The target is a RidA family protein from Streptomyces: MSDEVRKISSGAPWEERFGYSRAVELPNGLVLVAGCTSTVNGRIDEGGPYEQTVTAFGVAVKALESLGLGREDVVRTRMYITHARDVDDVGRAHKELFDDVRPAATMLIVSGFVDPSLVVEVEVEAYRRTAAAS

The starting binder is an antibody Fv, made of a VH and a VL chain: VH: QVQLVQSGAEVKKPGASVKVSCKASGYTFEFYPINWMRQAPGQGLEWMGWIIAYFRLAKYADKFQGRVTFTLDTSISTAYMELSRLRSDDTAVYYCARDGDDPQGLAYWGQGTLVTVSS VL: DVVMTQSPLSLPVTLGQPASISCRSSQSLLFGYSTIALHWYLQKPGQSPQLLIYKASNRASGVPDRFSGSGSGTDFTLKISRVEAEDVGVYYCMQTFELPYTFGQGTKLEIK

Here is the predicted structure of the unmutated complex.
């Protein structure tokens, strides 16, 4: 029953309280990262939609780094935004971070987040590109 | 208030390296990219690249690829630009800059650092 | 690389008169639906560049109302409705549509 699903904690109290992991890795090498926002260690993001997006993806990629993966291993991004006017700024942040990676991407407008000061939340999925050489 | 304060002027010989510092204050350093520009005497502005602190992700203009390195020390909110194998045509004022609160416009500039490469 | 071409390169102006500076890009600077990735700077003698206009038409904080930006696509204009002595310097347009970011050659504004 060691099914090789690995579960990664960031140590945040909410993971224990609500019963979730920061990331999970499946036996086939697919990695799913929980939704990330610009709230980092209780610190409020001082920027608008662009800066919140950069920070949120930074949290997600940092979780991948704990698994030995990185930005270059991201194959899927999802961006949830609260205002249509923010599409260009969020899109620019995504392009700056992933233009050399080109993950499959989705951007959706949602009614809001738990913290109303947040204007974006992101999810990433990654795939472990292990060397086929063995 | 957002401030960027750069290190002082430098005089270098051809073939040497220079490392310019840019100390940031008045904001959360790791959340904002730092751009680097230069301006040769009597010439226009030239973008050298940027670094996104949270990712330590740097992009360089092709002209400088292989000779310039951007680094950070987040514990003292400082960005660095190192240019190696200096030539006399690298004589310029070097600037760091950060976007304004509405991104894409570089609203906050350092005071500039003159680097003189004497042949 | 996106080429930014300014005209004129030298602009003598009588104090109190209007001035207009043109900037042309080698490709459209429209990013996404509505964002124009074109910005204007003034570098006064002996100073760092200062942001005047961002995203083609938005005045930066503290910039006087006599400065305005307009344009779309590949053609952009900075206007000064009444030139003052403090407006002397070199004006640059810059694109942030794609890497590498690029500046125009600069327009030197002088009081004649």

The site is a mostly helical surface. VH covers a hydrophobic patch around target Phe57, Val61 and Leu97 and reaches toward Tyr50 and Glu51, while VL meets a charged stretch that includes target Asp88, Asp89, Arg92 and Glu96. Binder residues are marked VH or VL, and numbering runs sequentially along each chain. Every structure and outcome here comes from computer prediction, with nothing measured in a lab.

What does VL Gly32→Ser do in CDR-L1? Predicted affinity is lower. The glycine only grazes target Asp88, yet with serine the binder can no longer be placed with confidence. So slight a contact explains little; the loop may need a backbone shape that glycine adopts more easily.

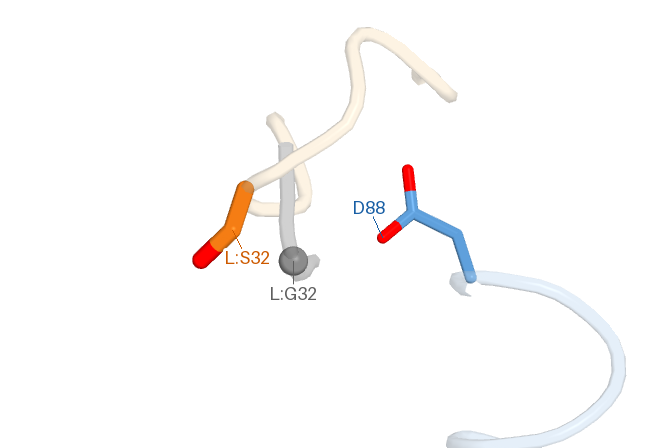
VL Gly32→Ser beside target Asp88, with the old side chain in gray, the new one in orange and the target in blue. Throughout, dashed lines are the polar contacts of just the one model drawn; a bond that most other predictions lack is treated as absent in the text.

How about VL Thr35→Ile, further along the same loop? This variant comes out far behind in the prediction. Threonine rests against target Asp88 and hydrogen bonds to it through both backbone and side chain. Isoleucine is similarly branched but has no hydroxyl, which probably explains why no reliable complex emerges.

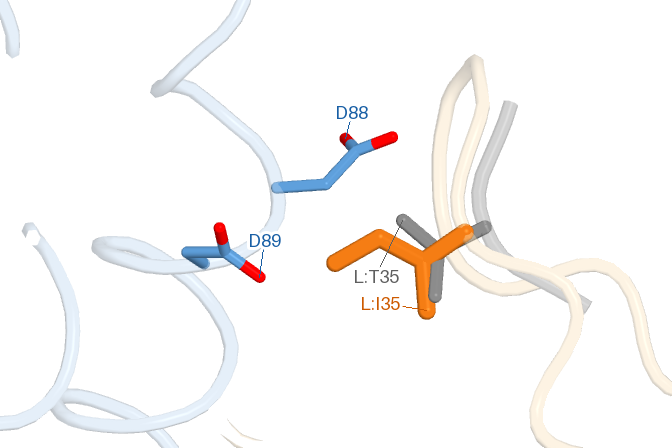
VL Thr35→Ile with target Asp88 and Asp89.

What happens with VH Leu57→Asn + VH Gln104→Asp? Predicted affinity is much lower, and the binder's position becomes uncertain. The leucine, in CDR-H2, lies against target Arg71 and Leu97, while the glutamine, in CDR-H3, touches and hydrogen bonds to target Arg92. Aspartate could pair with arginine in principle, but it has a shorter reach than glutamine. Either replacement, or both, could be responsible.

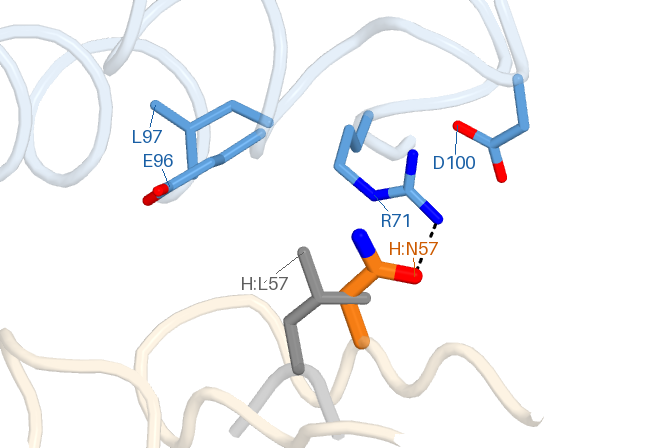
VH Leu57→Asn among target Arg71, Glu96, Leu97 and Asp100.

Where does VL Lys55→His, in CDR-L2, land? It comes out about level in the prediction. Lysine forms a salt bridge with target Asp89, whereas histidine keeps no consistent contact, so the bridge seems to contribute little. The lysine stays.

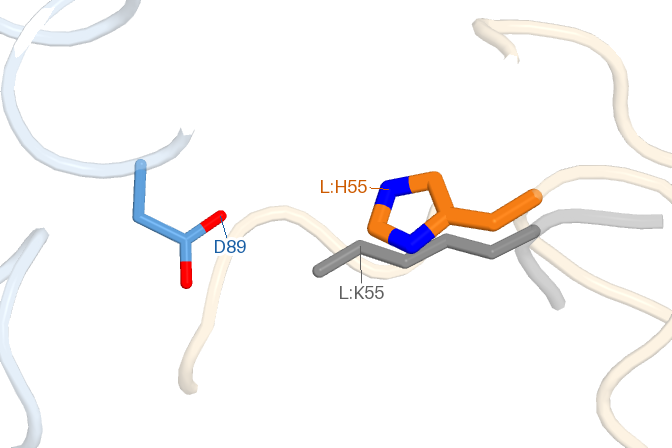
VL Lys55→His near target Asp89.

What comes of VL Tyr33→Arg + VL Tyr101→Glu? The pair falls far behind in the prediction. VL Tyr33 leans on target Val87 and makes a backbone hydrogen bond to Asp88, while VL Tyr101, in CDR-L3, hydrogen bonds to target Arg92 and Glu96. The variant has no dependable binding geometry. Lost ring packing and repulsion from target Glu96 are both plausible causes, and they cannot be separated here.

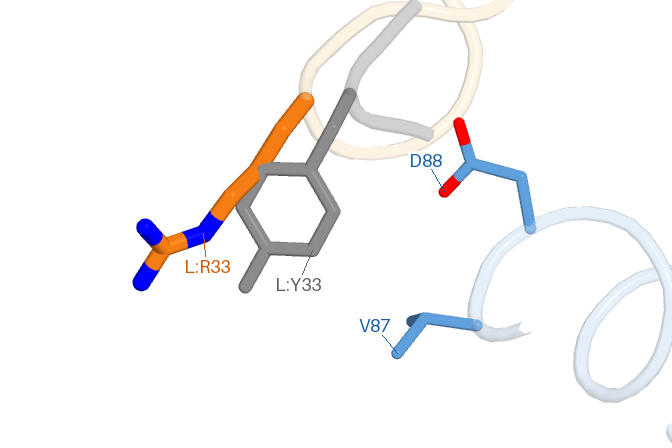
VL Tyr33→Arg with target Val87 and Asp88.

How does CDR-H3 respond to VH Pro103→Trp? Predicted affinity is far lower. Proline sits against target Tyr50 and restricts the loop's backbone. Tryptophan yields no trustworthy placement, perhaps because its large ring crowds the interface or because the loop loses its shape.

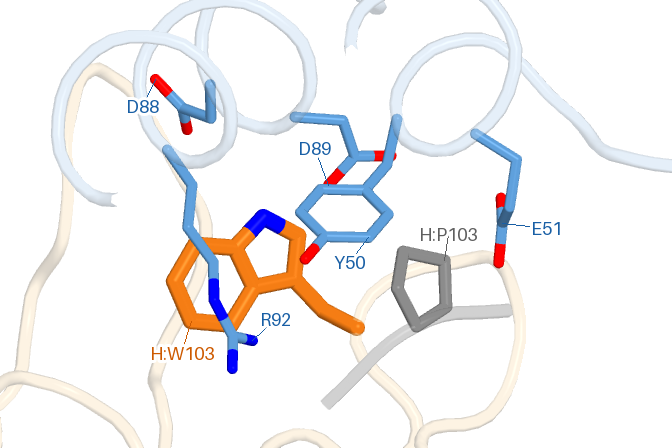
VH Pro103→Trp overlaid on the earlier design's pose, with target Tyr50, Glu51, Asp89 and Arg92.

And VH Leu57→Asn + VL Tyr101→Asp? This combination ends up far behind in the prediction, with its docking unresolved. It removes both the leucine that touches target Arg71 and Leu97 and the tyrosine that bonds to target Arg92 and Glu96. An acid near that glutamate may be unwelcome, but neither replacement is tested alone.

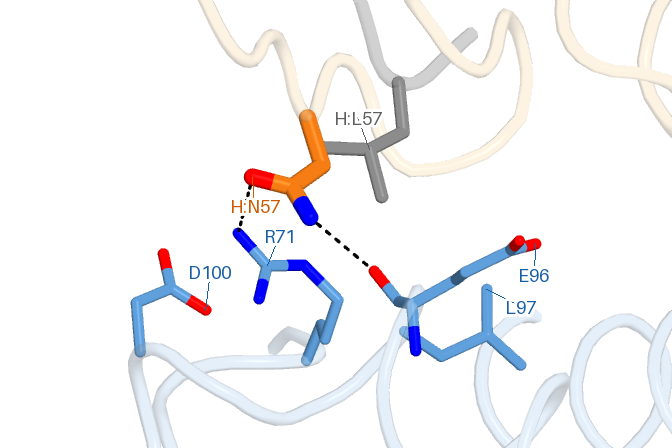
VH Leu57→Asn next to target Arg71, Glu96, Leu97 and Asp100.

What does the single replacement VH Leu57→Gly do? It gives much lower predicted affinity. Glycine has no side chain to lay against target Arg71 and Leu97, and no convincing complex forms. This isolates the position and suggests that leucine's packing matters, although glycine may also loosen the loop.

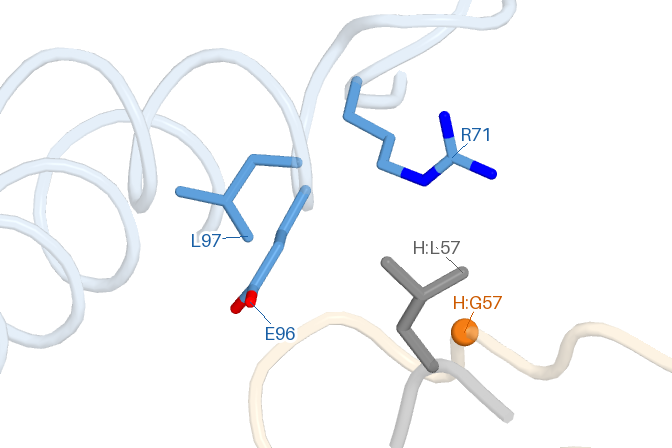
VH Leu57→Gly with target Arg71, Glu96 and Leu97.

What is the effect of VH Phe55→Tyr, also in CDR-H2? The variant comes out far behind in the prediction. Phenylalanine nestles among target Val54, Phe57, Gly58, Val61 and Leu97. Tyrosine adds only a hydroxyl, yet leaves the binding mode in doubt. This greasy pocket probably lacks either room or a hydrogen bond partner for that group.

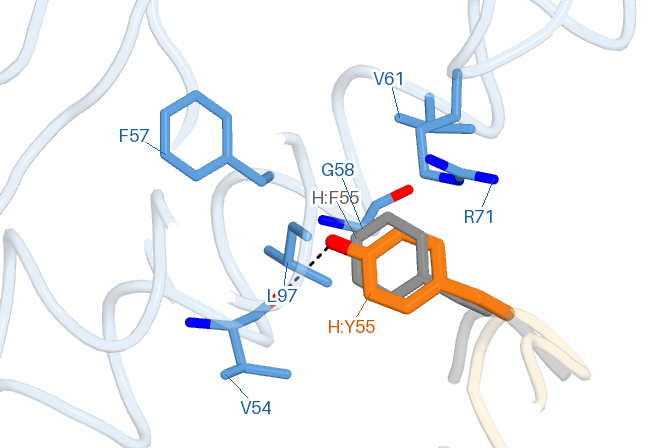
VH Phe55→Tyr amid target Val54, Phe57, Gly58, Val61 and Leu97.

How does VH Pro103→Leu fare? Predicted affinity is much lower, so the start remains the best design so far. Proline's contact with target Tyr50 gives way to an uncertain arrangement. Leucine and tryptophan are both hydrophobic, which suggests that proline's compactness or rigidity is what counts.

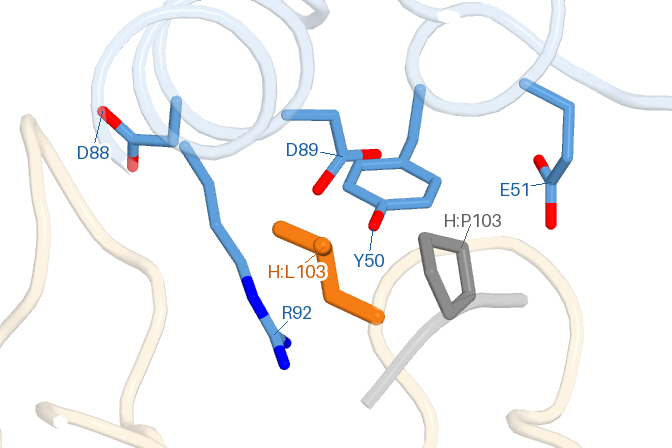
VH Pro103→Leu overlaid on the earlier design's pose, with target Tyr50, Glu51, Asp89 and Arg92.

What follows from reversing a CDR-H3 charge with VH Asp101→Arg? Predicted affinity is higher, and this becomes the best design so far. Aspartate hardly reaches target Glu51, whereas arginine hydrogen bonds to the backbone of Glu46 in a target loop. Neighbouring VH Asp102 gains a backbone hydrogen bond to target Glu51, although their negative charges also come close. A long, positive side chain seems to suit this acidic edge.

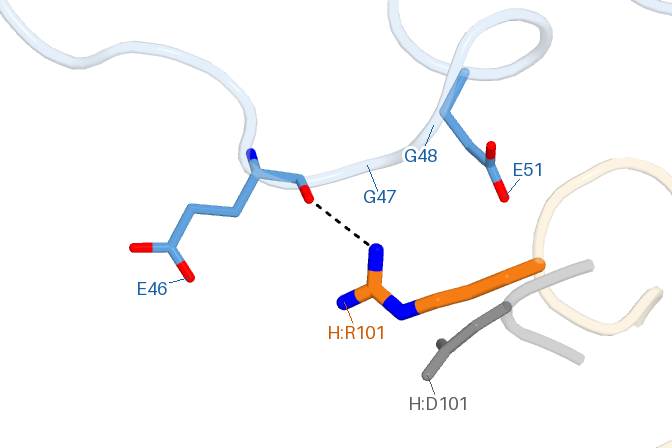
VH Asp101→Arg with target Glu46, Gly47, Gly48 and Glu51.

On that background, what does VH Tyr32→Arg + VH Tyr54→Ala do? Predicted affinity is essentially unchanged, and the pair is not kept. In CDR-H1, arginine preserves tyrosine's packing against target Glu51, adding a salt bridge to Asp45 and a hydrogen bond to the Glu46 backbone. In CDR-H2, alanine gives up contact with target Gly58 and Lys62 and merely brushes Glu65. VH Lys59 also loses its salt bridge to target Asp100, so gains and losses may cancel.

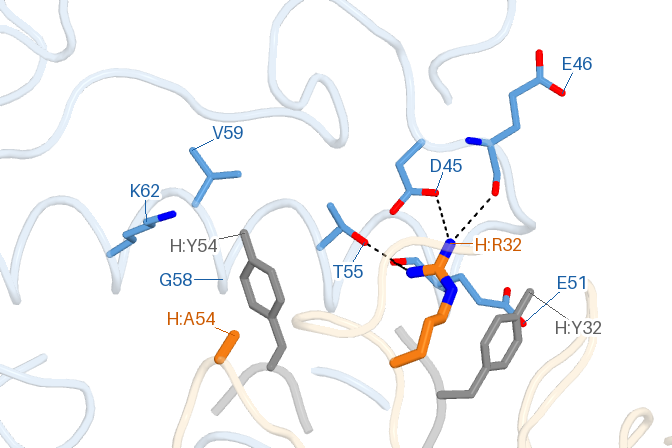
VH Tyr32→Arg + VH Tyr54→Ala with target Asp45, Glu46, Glu51, Gly58 and Lys62.

What about VH Phe55→Glu? It lands far behind the best design so far in the prediction. The ring that lies against target Phe57, Gly58, Val61 and Leu97 is gone, and no clear binding mode remains. Burying a carboxylate among these nonpolar residues is likely to be costly.

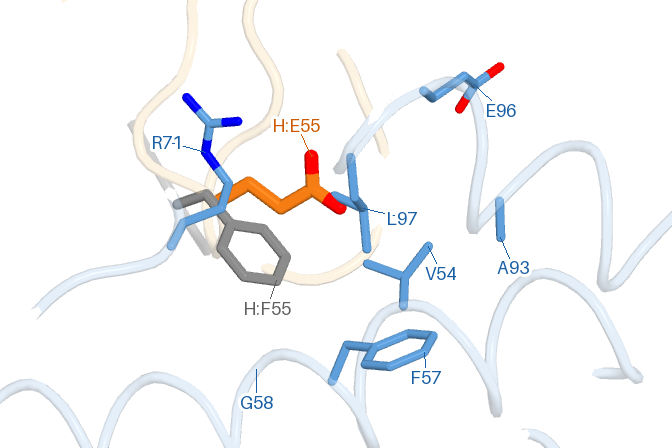
VH Phe55→Glu overlaid on the earlier design's pose, with target Val54, Phe57, Gly58, Arg71 and Leu97.

How does VH Phe31→Ile play out in CDR-H1? It comes out ahead in the prediction and is carried forward. Phenylalanine touches target Asp45 and Thr55, while isoleucine settles against Glu51 and Val54. Next door, VH Tyr32 gains packing with target Tyr50 and a hydrogen bond to Glu51. The smaller side chain may let the loop seat better, despite VH Asp99 now lying near the like charge of target Glu96.

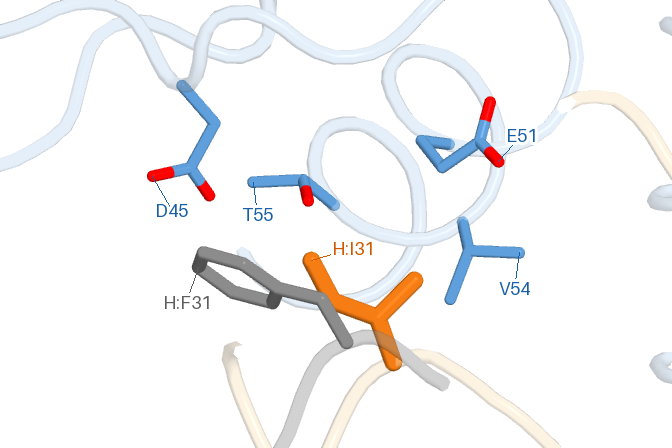
VH Phe31→Ile with target Asp45, Glu51, Val54 and Thr55.

What does VL Thr96→Ile do in CDR-L3? The prediction is roughly a tie, and threonine stays. Both residues make a backbone hydrogen bond to target Arg92. Isoleucine adds packing there, but VH Arg101 loses its bond to the target Glu46 backbone, possibly offsetting the gain.

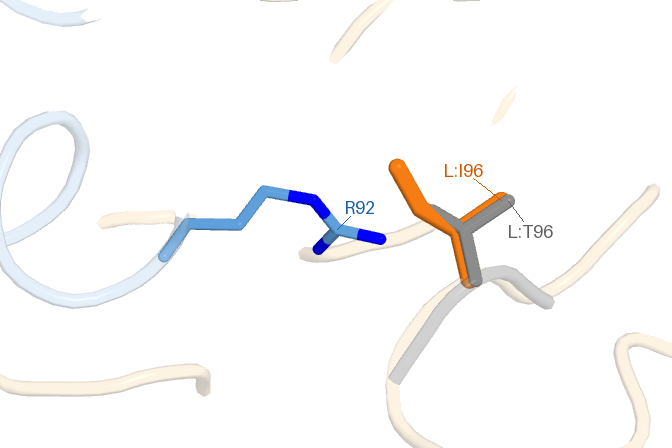
VL Thr96→Ile beside target Arg92.

Where does VH Phe55→Asn leave the design? Its predicted affinity is far lower. Phenylalanine presses against target Phe57, Gly58, Val61, Arg71 and Leu97, while asparagine only skims Arg71 and Leu97. VH Ile31 also loses touch with target Val54. As with tyrosine and glutamate, a polar group appears poorly suited to this pocket.

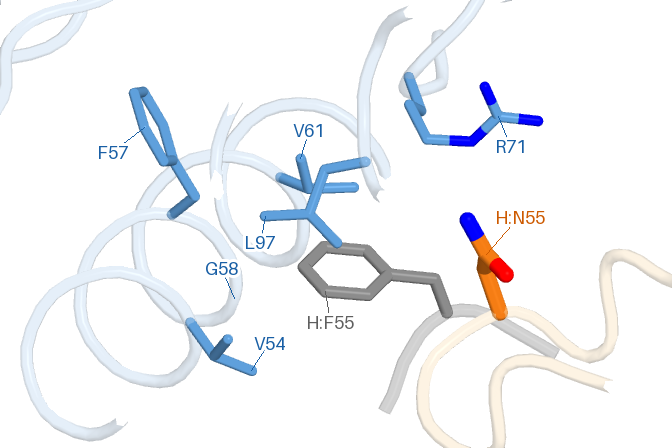
VH Phe55→Asn among target Phe57, Gly58, Val61, Arg71 and Leu97.

What is the result of VH Pro33→Lys + VH Trp50→Phe? Predicted affinity is higher, making this the best design so far. The CDR-H1 proline scarcely meets target Tyr50 and Glu96, whereas lysine lies against Tyr50, hydrogen bonds to it and forms a salt bridge with Glu96. In CDR-H2, phenylalanine keeps tryptophan's contact with that glutamate.

The surroundings shift too. VH Ile52 reaches target Leu97, VH Lys59 bonds to the target Glu96 backbone, and VH Pro103 meets target Asp89. Meanwhile VH Ile31 leaves target Val54, and VH Tyr32 loses its recently gained contacts. The lysine offers a tempting explanation, but the smaller ring may make room for it, so the credit belongs to the pair.

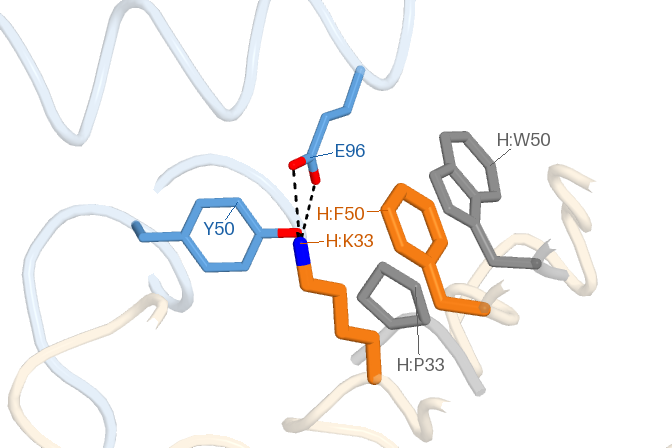
VH Pro33→Lys + VH Trp50→Phe with target Tyr50 and Glu96.

The best design overall carries VH Phe31→Ile + VH Pro33→Lys + VH Trp50→Phe + VH Asp101→Arg. It comes out far ahead of the start in the prediction, with a confidently modelled interface.

Its sequence is: VH: QVQLVQSGAEVKKPGASVKVSCKASGYTFEIYKINWMRQAPGQGLEWMGFIIAYFRLAKYADKFQGRVTFTLDTSISTAYMELSRLRSDDTAVYYCARDGRDPQGLAYWGQGTLVTVSS VL: DVVMTQSPLSLPVTLGQPASISCRSSQSLLFGYSTIALHWYLQKPGQSPQLLIYKASNRASGVPDRFSGSGSGTDFTLKISRVEAEDVGVYYCMQTFELPYTFGQGTKLEIK

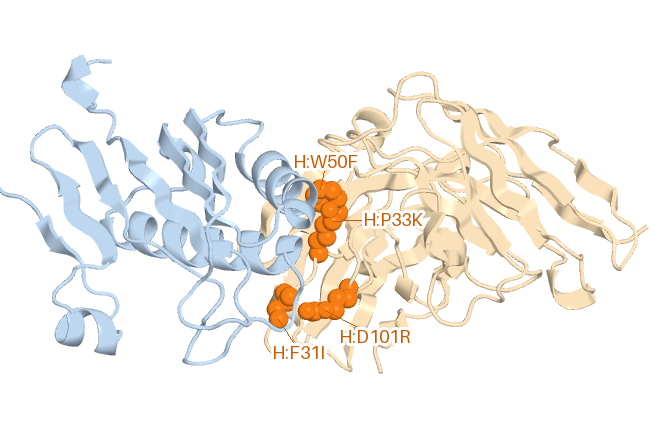
The whole final complex, with the target in pale blue, the binder in pale orange and the side chains that differ from the start as orange spheres.

Against this target, the predictions favor a nonpolar anchor: phenylalanine at VH 55 in the pocket around target Phe57, Val61 and Leu97, with leucine at VH 57 beside it. They also favor compact proline at VH 103 against target Tyr50, and a CDR-L1 that holds target Asp88 through hydrogen bonds, keeping VL Gly32 and the hydroxyl of VL Thr35. Around the target's acidic Glu46, Glu51 and Glu96, they prefer arginine at VH 101, isoleucine at VH 31, and lysine at VH 33 together with phenylalanine at VH 50.

They disfavor polar groups at VH 55, bulk at VH 103 and removing the side chain at VH 57. Charged replacements for VL Tyr33 and VL Tyr101 also look risky, though that evidence comes only from paired changes. An extra contact is not enough by itself, since predicted affinity can stay level when another is lost elsewhere.